The target was the DUF7079 domain-containing protein from Saccharophagus degradans.

Target sequence: MLSNEEIDKRFPVWKAMSDLFLDTDLQESDYKFIANTVLKSGYSPREINSILWQEVLLGVGDNLRCIAGEWAGFNPVWLKHRMLDVLACEQKTLGAGGILSAATLVEITQKEWLKVCRFLPKEHAEAMQPPPIYSESGLKRLWKCWFSV

Starting binder sequence: SRPIATMDRLVEAKVRSGAAGAEAAERRIFQHLREHPEVRQAYKRRVRDHPGDFSRPLRLFLNLAFEKLDAQ

Predicted structure:
Amino acid sequence: MLSNEEIDKRFPVWKAMSDLFLDTDLQESDYKFIANTVLKSGYSPREINSILWQEVLLGVGDNLRCIAGEWAGFNPVWLKHRMLDVLACEQKTLGAGGILSAATLVEITQKEWLKVCRFLPKEHAEAMQPPPIYSESGLKRLWKCWFSV
Amino acid sequence: SRPIATMDRLVEAKVRSGAAGAEAAERRIFQHLREHPEVRQAYKRRVRDHPGDFSRPLRLFLNLAFEKLDAQ
Repeated sequence: MLSNEEIDKRFPVWKAMSDLFLDTDLQESDYKFIANTVLKSGYSPREINSILWQEVLLGVGDNLRCIAGEWAGFNPVWLKHRMLDVLACEQKTLGAGGILSAATLVEITQKEWLKVCRFLPKEHAEAMQPPPIYSESGLKRLWKCWFSV
Repeated sequence: SRPIATMDRLVEAKVRSGAAGAEAAERRIFQHLREHPEVRQAYKRRVRDHPGDFSRPLRLFLNLAFEKLDAQ
């Protein structure tokens, strides 16, 4: 459970990473902004990888799976509460889905994150470890495995 | 042409697919683009020149498919 201080440290990273899932094209300056936010955060590359794959993707990844997703930016109050809901959930799963399979969403997220990594120390690209490519059922099994340790 | 018309129908089916059908719709599009390089080139131009014809998720999927097939 995160303290209020840790939430305040994490929120800029959540907000910046959430831009990868907006229903709008991103430019090089957008990827640079995300990278600069990551650098200023003080999180290690391993922590950044965990925040992306275990928090932000699960919280807002479904925005890329619907026809009319958020395009101008996620509302900050909504986003904070959404991320806290993800962190509190015992079973973490992608939503019911839409036009993208879970495997395709994971591959797209990987490609978009590597565009951010071009503006980060190489350790970030090296630390990137997405969950295995899988169906909705595979994601649920992965979550059980993660929490059994 | 028939291969292009088939691709148009496959794309429409993908837009309408739910979570359970999304993987199958993606495989059918990928296989069709692999089998018909002329359709792949036509759709690459359409995504490049008329991106507004496609949602961003659909553009991201199509570009992913093009990249994977071009790497083969």

Every structure and binding effect described here was predicted by computation, not measured.

## Design 1: position 26

Substituting binder Glu26 to Asn was expected to reduce affinity greatly. In the starting design, the glutamate reached from helix 2 to hydrogen-bond with target Ser101 and Thr104, including the Ser101 backbone. With asparagine, the complex could not be modelled reliably. The shorter, neutral side chain probably lacked the reach and charge to hold these polar groups. The starting design remained the template.

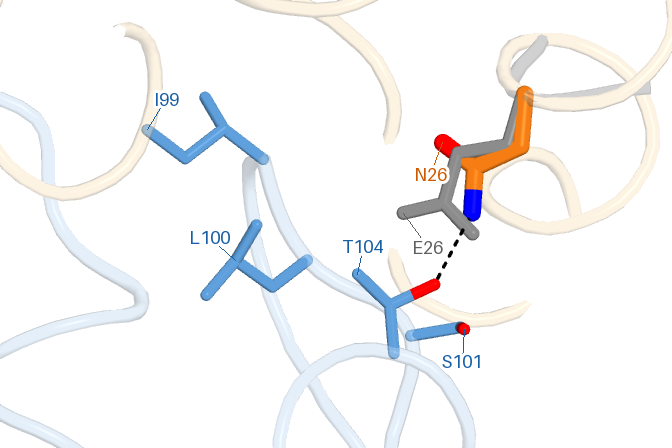
Glu26 to Asn near target Ser101 and Thr104, with the old side chain gray, the new one orange and target residues blue. Only one of the repeated predictions is pictured each time, with dashes for its possible hydrogen bonds; the text goes by what most predictions agree on, which may be fewer bonds.

## Design 2: positions 14 and 72

With Lys14 to Tyr and Gln72 to Glu, the binder ranked higher. Lys14, in helix 1, had hydrogen-bonded to the backbone of target Ile99. Tyrosine instead lay against Ile99 and bonded to the Leu100 backbone, so it offered this greasy loop both a ring and a polar partner. Position 72 made no lasting contact in either form, making tyrosine the likelier cause, though it was not tested alone. Both substitutions entered the template.

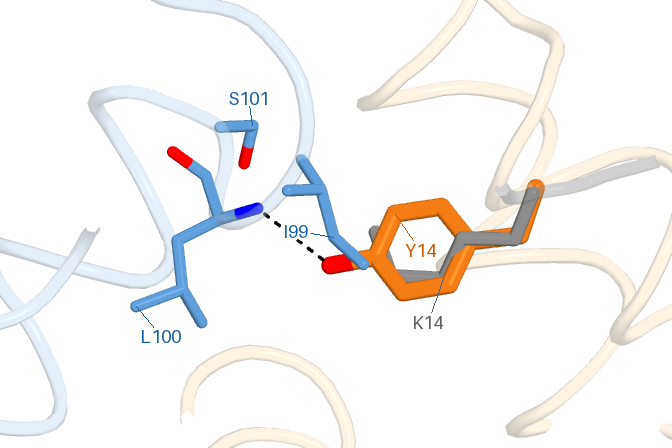
Lys14 to Tyr beside target Ile99 and Leu100, with the old binder superimposed on the new pose.

## Design 3: positions 38 and 62

Glu38 to Asp and Leu62 to Phe left the ranking essentially unchanged. Neither position, in helices 3 and 4 respectively, engaged the target before or after, and each kept its general chemical character. Binder Leu58 picked up a contact with target Ile99, without apparent benefit. The template was kept.

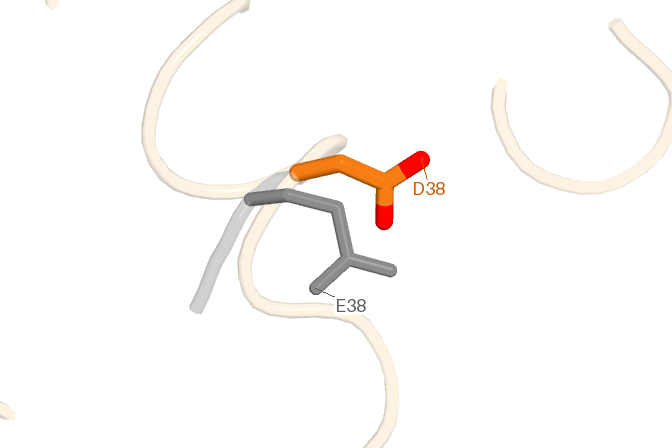
Glu38 to Asp, with no target residue close enough to be drawn.

## Design 4: positions 57 and 72

Pairing Pro57 to Arg with Glu72 to Gln gave a design that ranked far lower. Pro57, in helix 4, had nestled against target Ile99 and Leu100. Arginine kept those contacts, added one with Ile67 and hydrogen-bonded to the backbone of target Cys66 and Ile67, while position 72 stayed clear of the target. The added contacts did not explain the drop. Placing a long, charged chain among hydrophobic residues, or losing proline's rigidity, may have outweighed them. Neither substitution was retained.

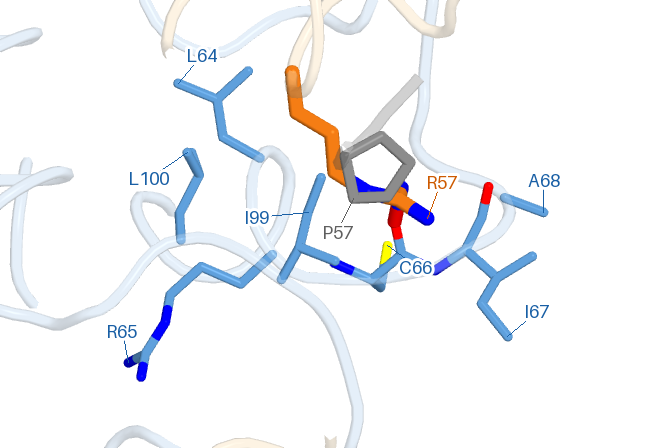
Pro57 to Arg among target Cys66, Ile67, Ile99 and Leu100.

## Design 5: position 58

Predicted affinity fell when Leu58 to Gln was introduced. Both side chains at this helix 4 position only grazed target Ile99, so the contacts offered little explanation. A polar amide may have been a poorer neighbour for isoleucine, or leucine may have helped support the binder's own fold. Leu58 stayed.

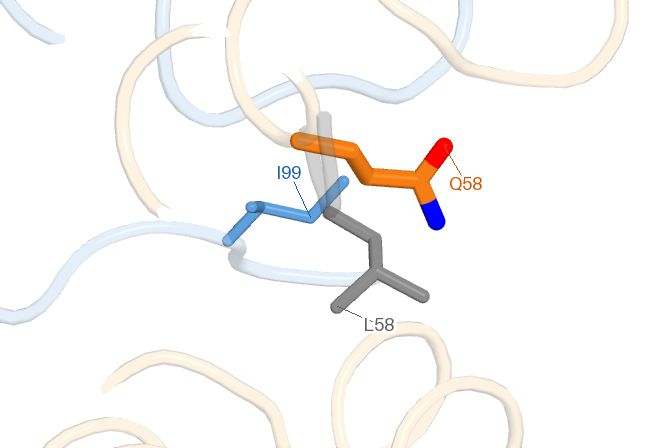
Leu58 to Gln next to target Ile99.

## Design 6: positions 14 and 19

Tyr14 to Ile together with Ala19 to Leu was expected to reduce affinity sharply. Isoleucine still met target Ile99 but, having no hydroxyl, lost the hydrogen bond to the Leu100 backbone. In helix 2, Ala19 had rested against target Ala96, whereas the bulkier leucine only brushed Ala96 and Gly98. A new contact between binder Phe61 and target Leu100 did not compensate. Either the lost bond or a poorer fit at 19 could have been responsible, and both substitutions were dropped.

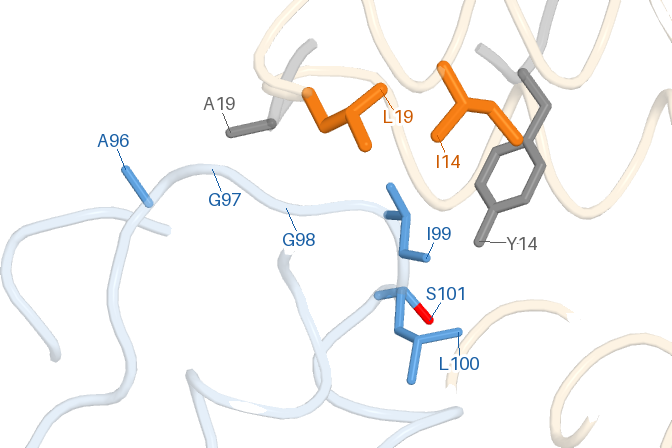
Ala19 to Leu and Tyr14 to Ile along the target stretch from Ala96 to Ser101.

## Design 7: position 22

Binder Ala22 to Leu was expected to enhance affinity. From helix 2, alanine had reached only target Ser101. Leucine kept that contact and extended to target Ile99, which Tyr14 and Pro57 also touched. As this was the sole substitution, the gain belonged to leucine, probably because it buried more of the hydrophobic loop. This design became the template.

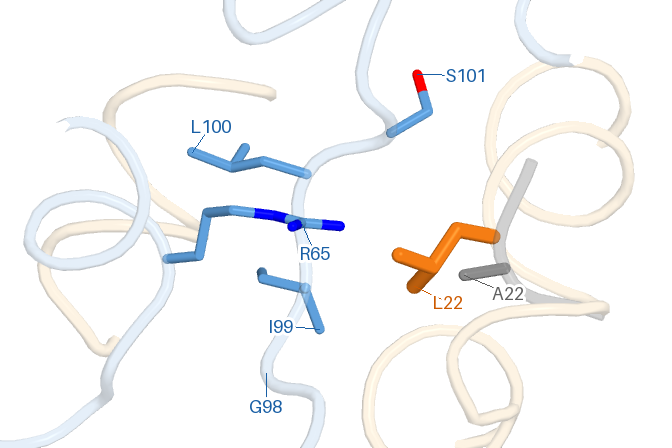
Ala22 to Leu beside target Ile99 and Ser101.

## Design 8: positions 5 and 53

The design carrying Ala5 to Glu and Asp53 to Asn ranked about level with the template. Position 5, in helix 1, and position 53, in a loop, had no persistent contact with the target in either version. Moving a negative charge between such sites apparently mattered little, and neither substitution was taken forward.

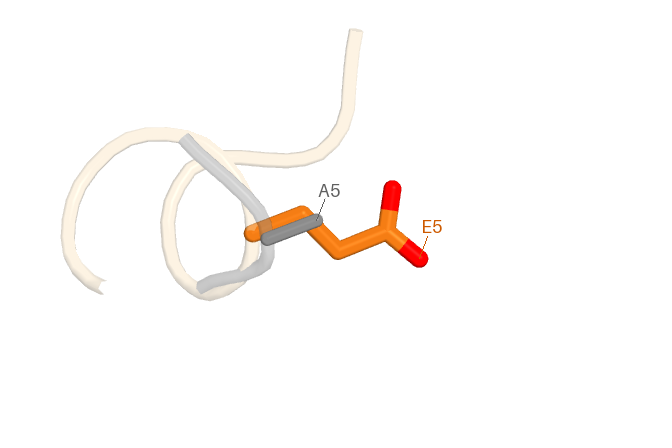
Ala5 to Glu, with no target residue near enough to appear.

## Design 9: positions 57 and 67

A steep fall in rank followed Pro57 to Asp and Glu67 to Ile. In the template, Pro57 sat against target Arg65, Ile99 and Leu100, and binder Glu67, further along helix 4, formed a salt bridge with target Lys111. The variant yielded no trustworthy binding pose. It had put a charge into a largely hydrophobic site and removed one from an ion pair, and either could have done the damage. The template stood.

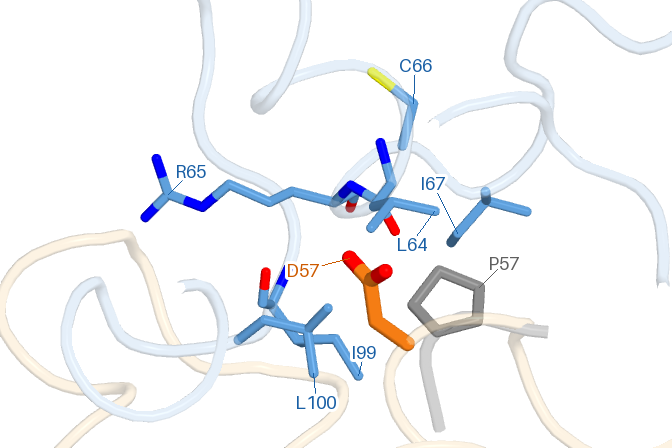
Pro57 to Asp near target Arg65, Ile99 and Leu100, with the variant overlaid on the earlier design's pose.

## Design 10: positions 22 and 60

Binder Leu22 to Val, combined with Leu60 to Val, ranked lower. Val22 still touched target Ile99 and Ser101. In helix 4, Leu60 had made only glancing contact with target Leu64 and Ile108, while valine settled against Leu100 and Ile108. Binder Leu64 gained a contact with target Lys111, but Arg56 lost its salt bridge to target Asp25. That loss may have contributed, as may valine's shorter reach and weaker preference for helices. Both leucines were kept.

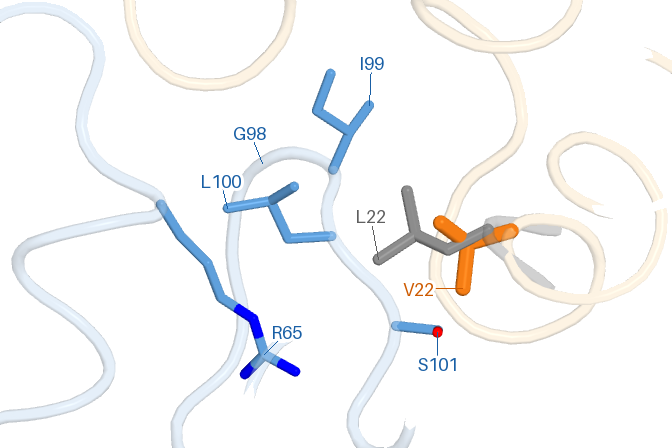
Leu22 to Val facing target Ile99 and Ser101.

## Design 11: position 64

Binder Leu64 to Val was expected to have little effect on affinity. Leucine, in helix 4, had leaned on target Glu107, and valine touched both Glu107 and Ile108. Binder Phe61 also gained a contact with target Thr104, and Lys68 came to lie against Glu107. The site seemed to accept a smaller nonpolar residue, but the extra contacts brought no advantage, and the template kept leucine.

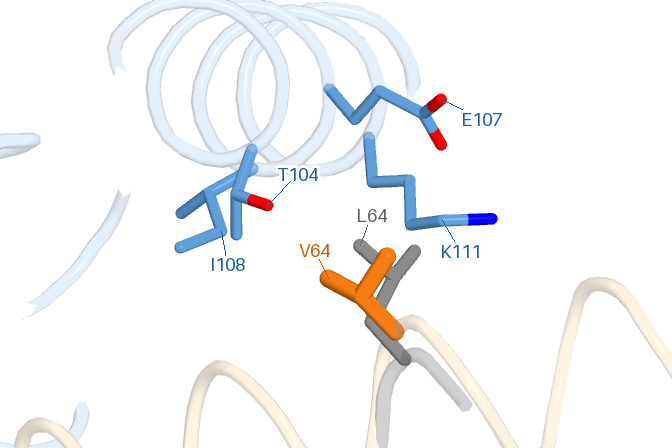
Binder Leu64 to Val near target Glu107 and Ile108.

## Design 12: positions 17 and 68

Ser17 to Ala and Lys68 to Asn were together expected to enhance affinity. Lys68, in helix 4, had formed a salt bridge with target Glu107. Asparagine hydrogen-bonded to both Glu107 and Lys111, and binder Leu64 gained a contact with Lys111. An amide can donate and accept hydrogen bonds, which plausibly suited these oppositely charged neighbours better than another positive charge. Position 17 stayed out of contact, although alanine may have steadied helix 1, so the credit could not be divided. Both substitutions joined the template.

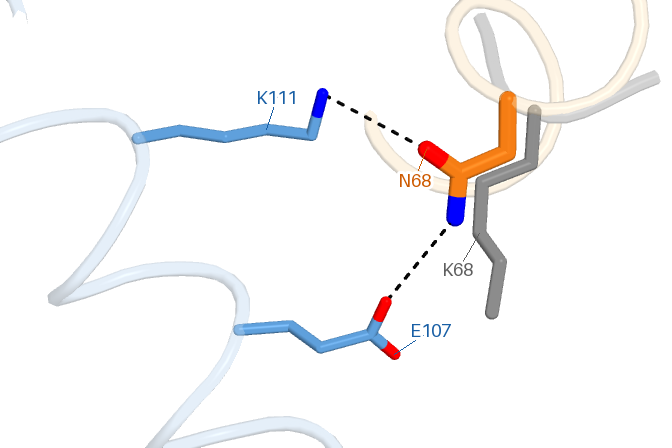
Lys68 to Asn beside target Glu107 and Lys111.

## Design 13: positions 57 and 68

With Pro57 to Arg and Asn68 to Ala, the binder ranked much lower. No dependable pose emerged. The substitutions removed the proline that fitted against target Arg65, Ile99 and Leu100, along with the amide that bonded to Glu107 and Lys111. Every replacement of Pro57 had now accompanied a large drop, which suggested a need for proline, though each had come with a second substitution. The template was unchanged.

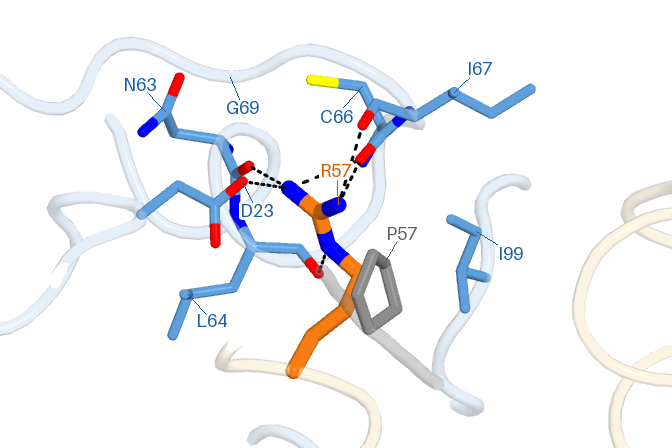
Pro57 to Arg near target Leu64, Cys66, Ile67 and Ile99.

## Design 14: positions 55 and 64

Ser55 to Trp plus binder Leu64 to Lys was expected to reduce affinity substantially. Ser55, in a loop, had lightly touched target Ile67, and Leu64 had lain against target Glu107 and Lys111. The variant could not be placed on the target with confidence. Tryptophan may have been too bulky for the loop site, or lysine may have been repelled by Lys111 despite the nearby glutamate. Neither was adopted.

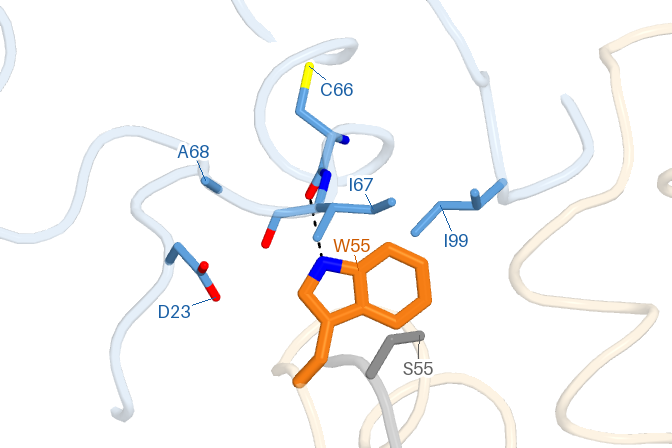
Ser55 to Trp near target Cys66, Ile67 and Ala68.

## Design 15: positions 26 and 56

The combination of Glu26 to Tyr and Arg56 to His ranked far below the template. Glu26 had hydrogen-bonded to target Ser101 and Thr104. Arg56, in helix 4, had bonded to the backbone of target Leu22 and Thr24 and formed salt bridges with Asp23 and Asp25. Without them, the binding pose was uncertain. Histidine, shorter and mostly neutral, was unlikely to satisfy that acidic loop, and tyrosine, like asparagine earlier, lacked the carboxylate. Both were discarded.

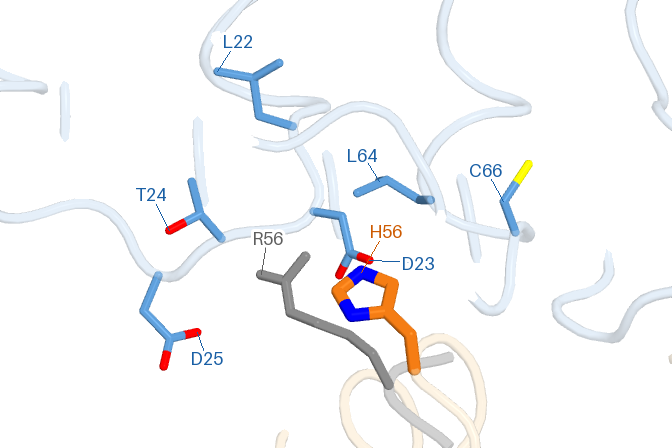
Arg56 to His by target Leu22, Asp23, Thr24 and Asp25, with the variant overlaid on the earlier design's pose.

## Design 16: positions 22 and 68

Binder Leu22 to Ala and Asn68 to Lys were expected to reduce affinity considerably. Both restored starting residues. Alanine kept target Ser101 but lost Ile99, and lysine traded the hydrogen bonds to Glu107 and Lys111 for a salt bridge with Glu107. Arg56 also lost its salt bridge to target Asp23, while Pro57 shifted from target Arg65 to Leu64, and Leu60 from target Leu64 to Ile108. The result agreed with the earlier gains at these positions, and the template was retained.

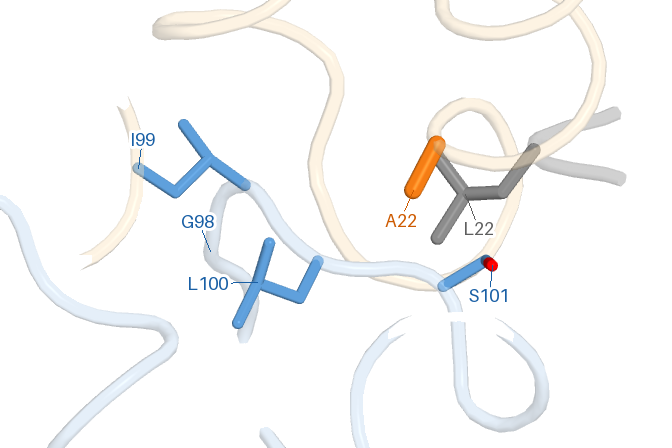
Leu22 to Ala near target Ile99 and Ser101.

## Final design and the target's preferences

Design 12 was the best overall, ranking far higher than the start, with a confidently predicted interface. It carried Lys14 to Tyr, Ser17 to Ala, Ala22 to Leu, Lys68 to Asn and Gln72 to Glu.

Final binder sequence: SRPIATMDRLVEAYVRAGAAGLEAAERRIFQHLREHPEVRQAYKRRVRDHPGDFSRPLRLFLNLAFENLDAE

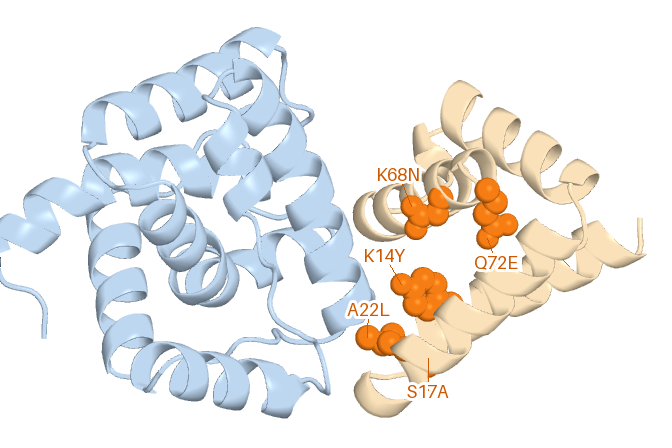
The whole final complex, with the target pale blue, the binder pale orange and side chains that differ from the start as orange spheres.

Around target Ile99 and Leu100, the predictions favored hydrophobic cover from binder Tyr14, Leu22, Pro57 and Leu58, with the tyrosine also bonding to the loop's backbone. Leucine at 22 had direct support from a single substitution. Beside this patch, they favored a long acidic side chain, Glu26, for target Ser101 and Thr104, and a long basic one, Arg56, for target Asp23, Asp25 and the adjacent backbone. Near target Glu107 and Lys111, the preferred set was leucine or valine at binder position 64, glutamate at 67 and asparagine at 68, with Leu60 meeting target Leu64 further along the interface.

The predictions argued most directly against asparagine at 26 and glutamine at 58. Paired substitutions also cautioned against charge at 57, lysine at 64, bulk at 19 or 55, smaller residues at 14, 22 or 60, and losing the polar contacts of 56, 67 or 68. Extra contacts alone were a poor guide, and the better-ranked designs matched each side chain to the chemistry of the target surface it faced.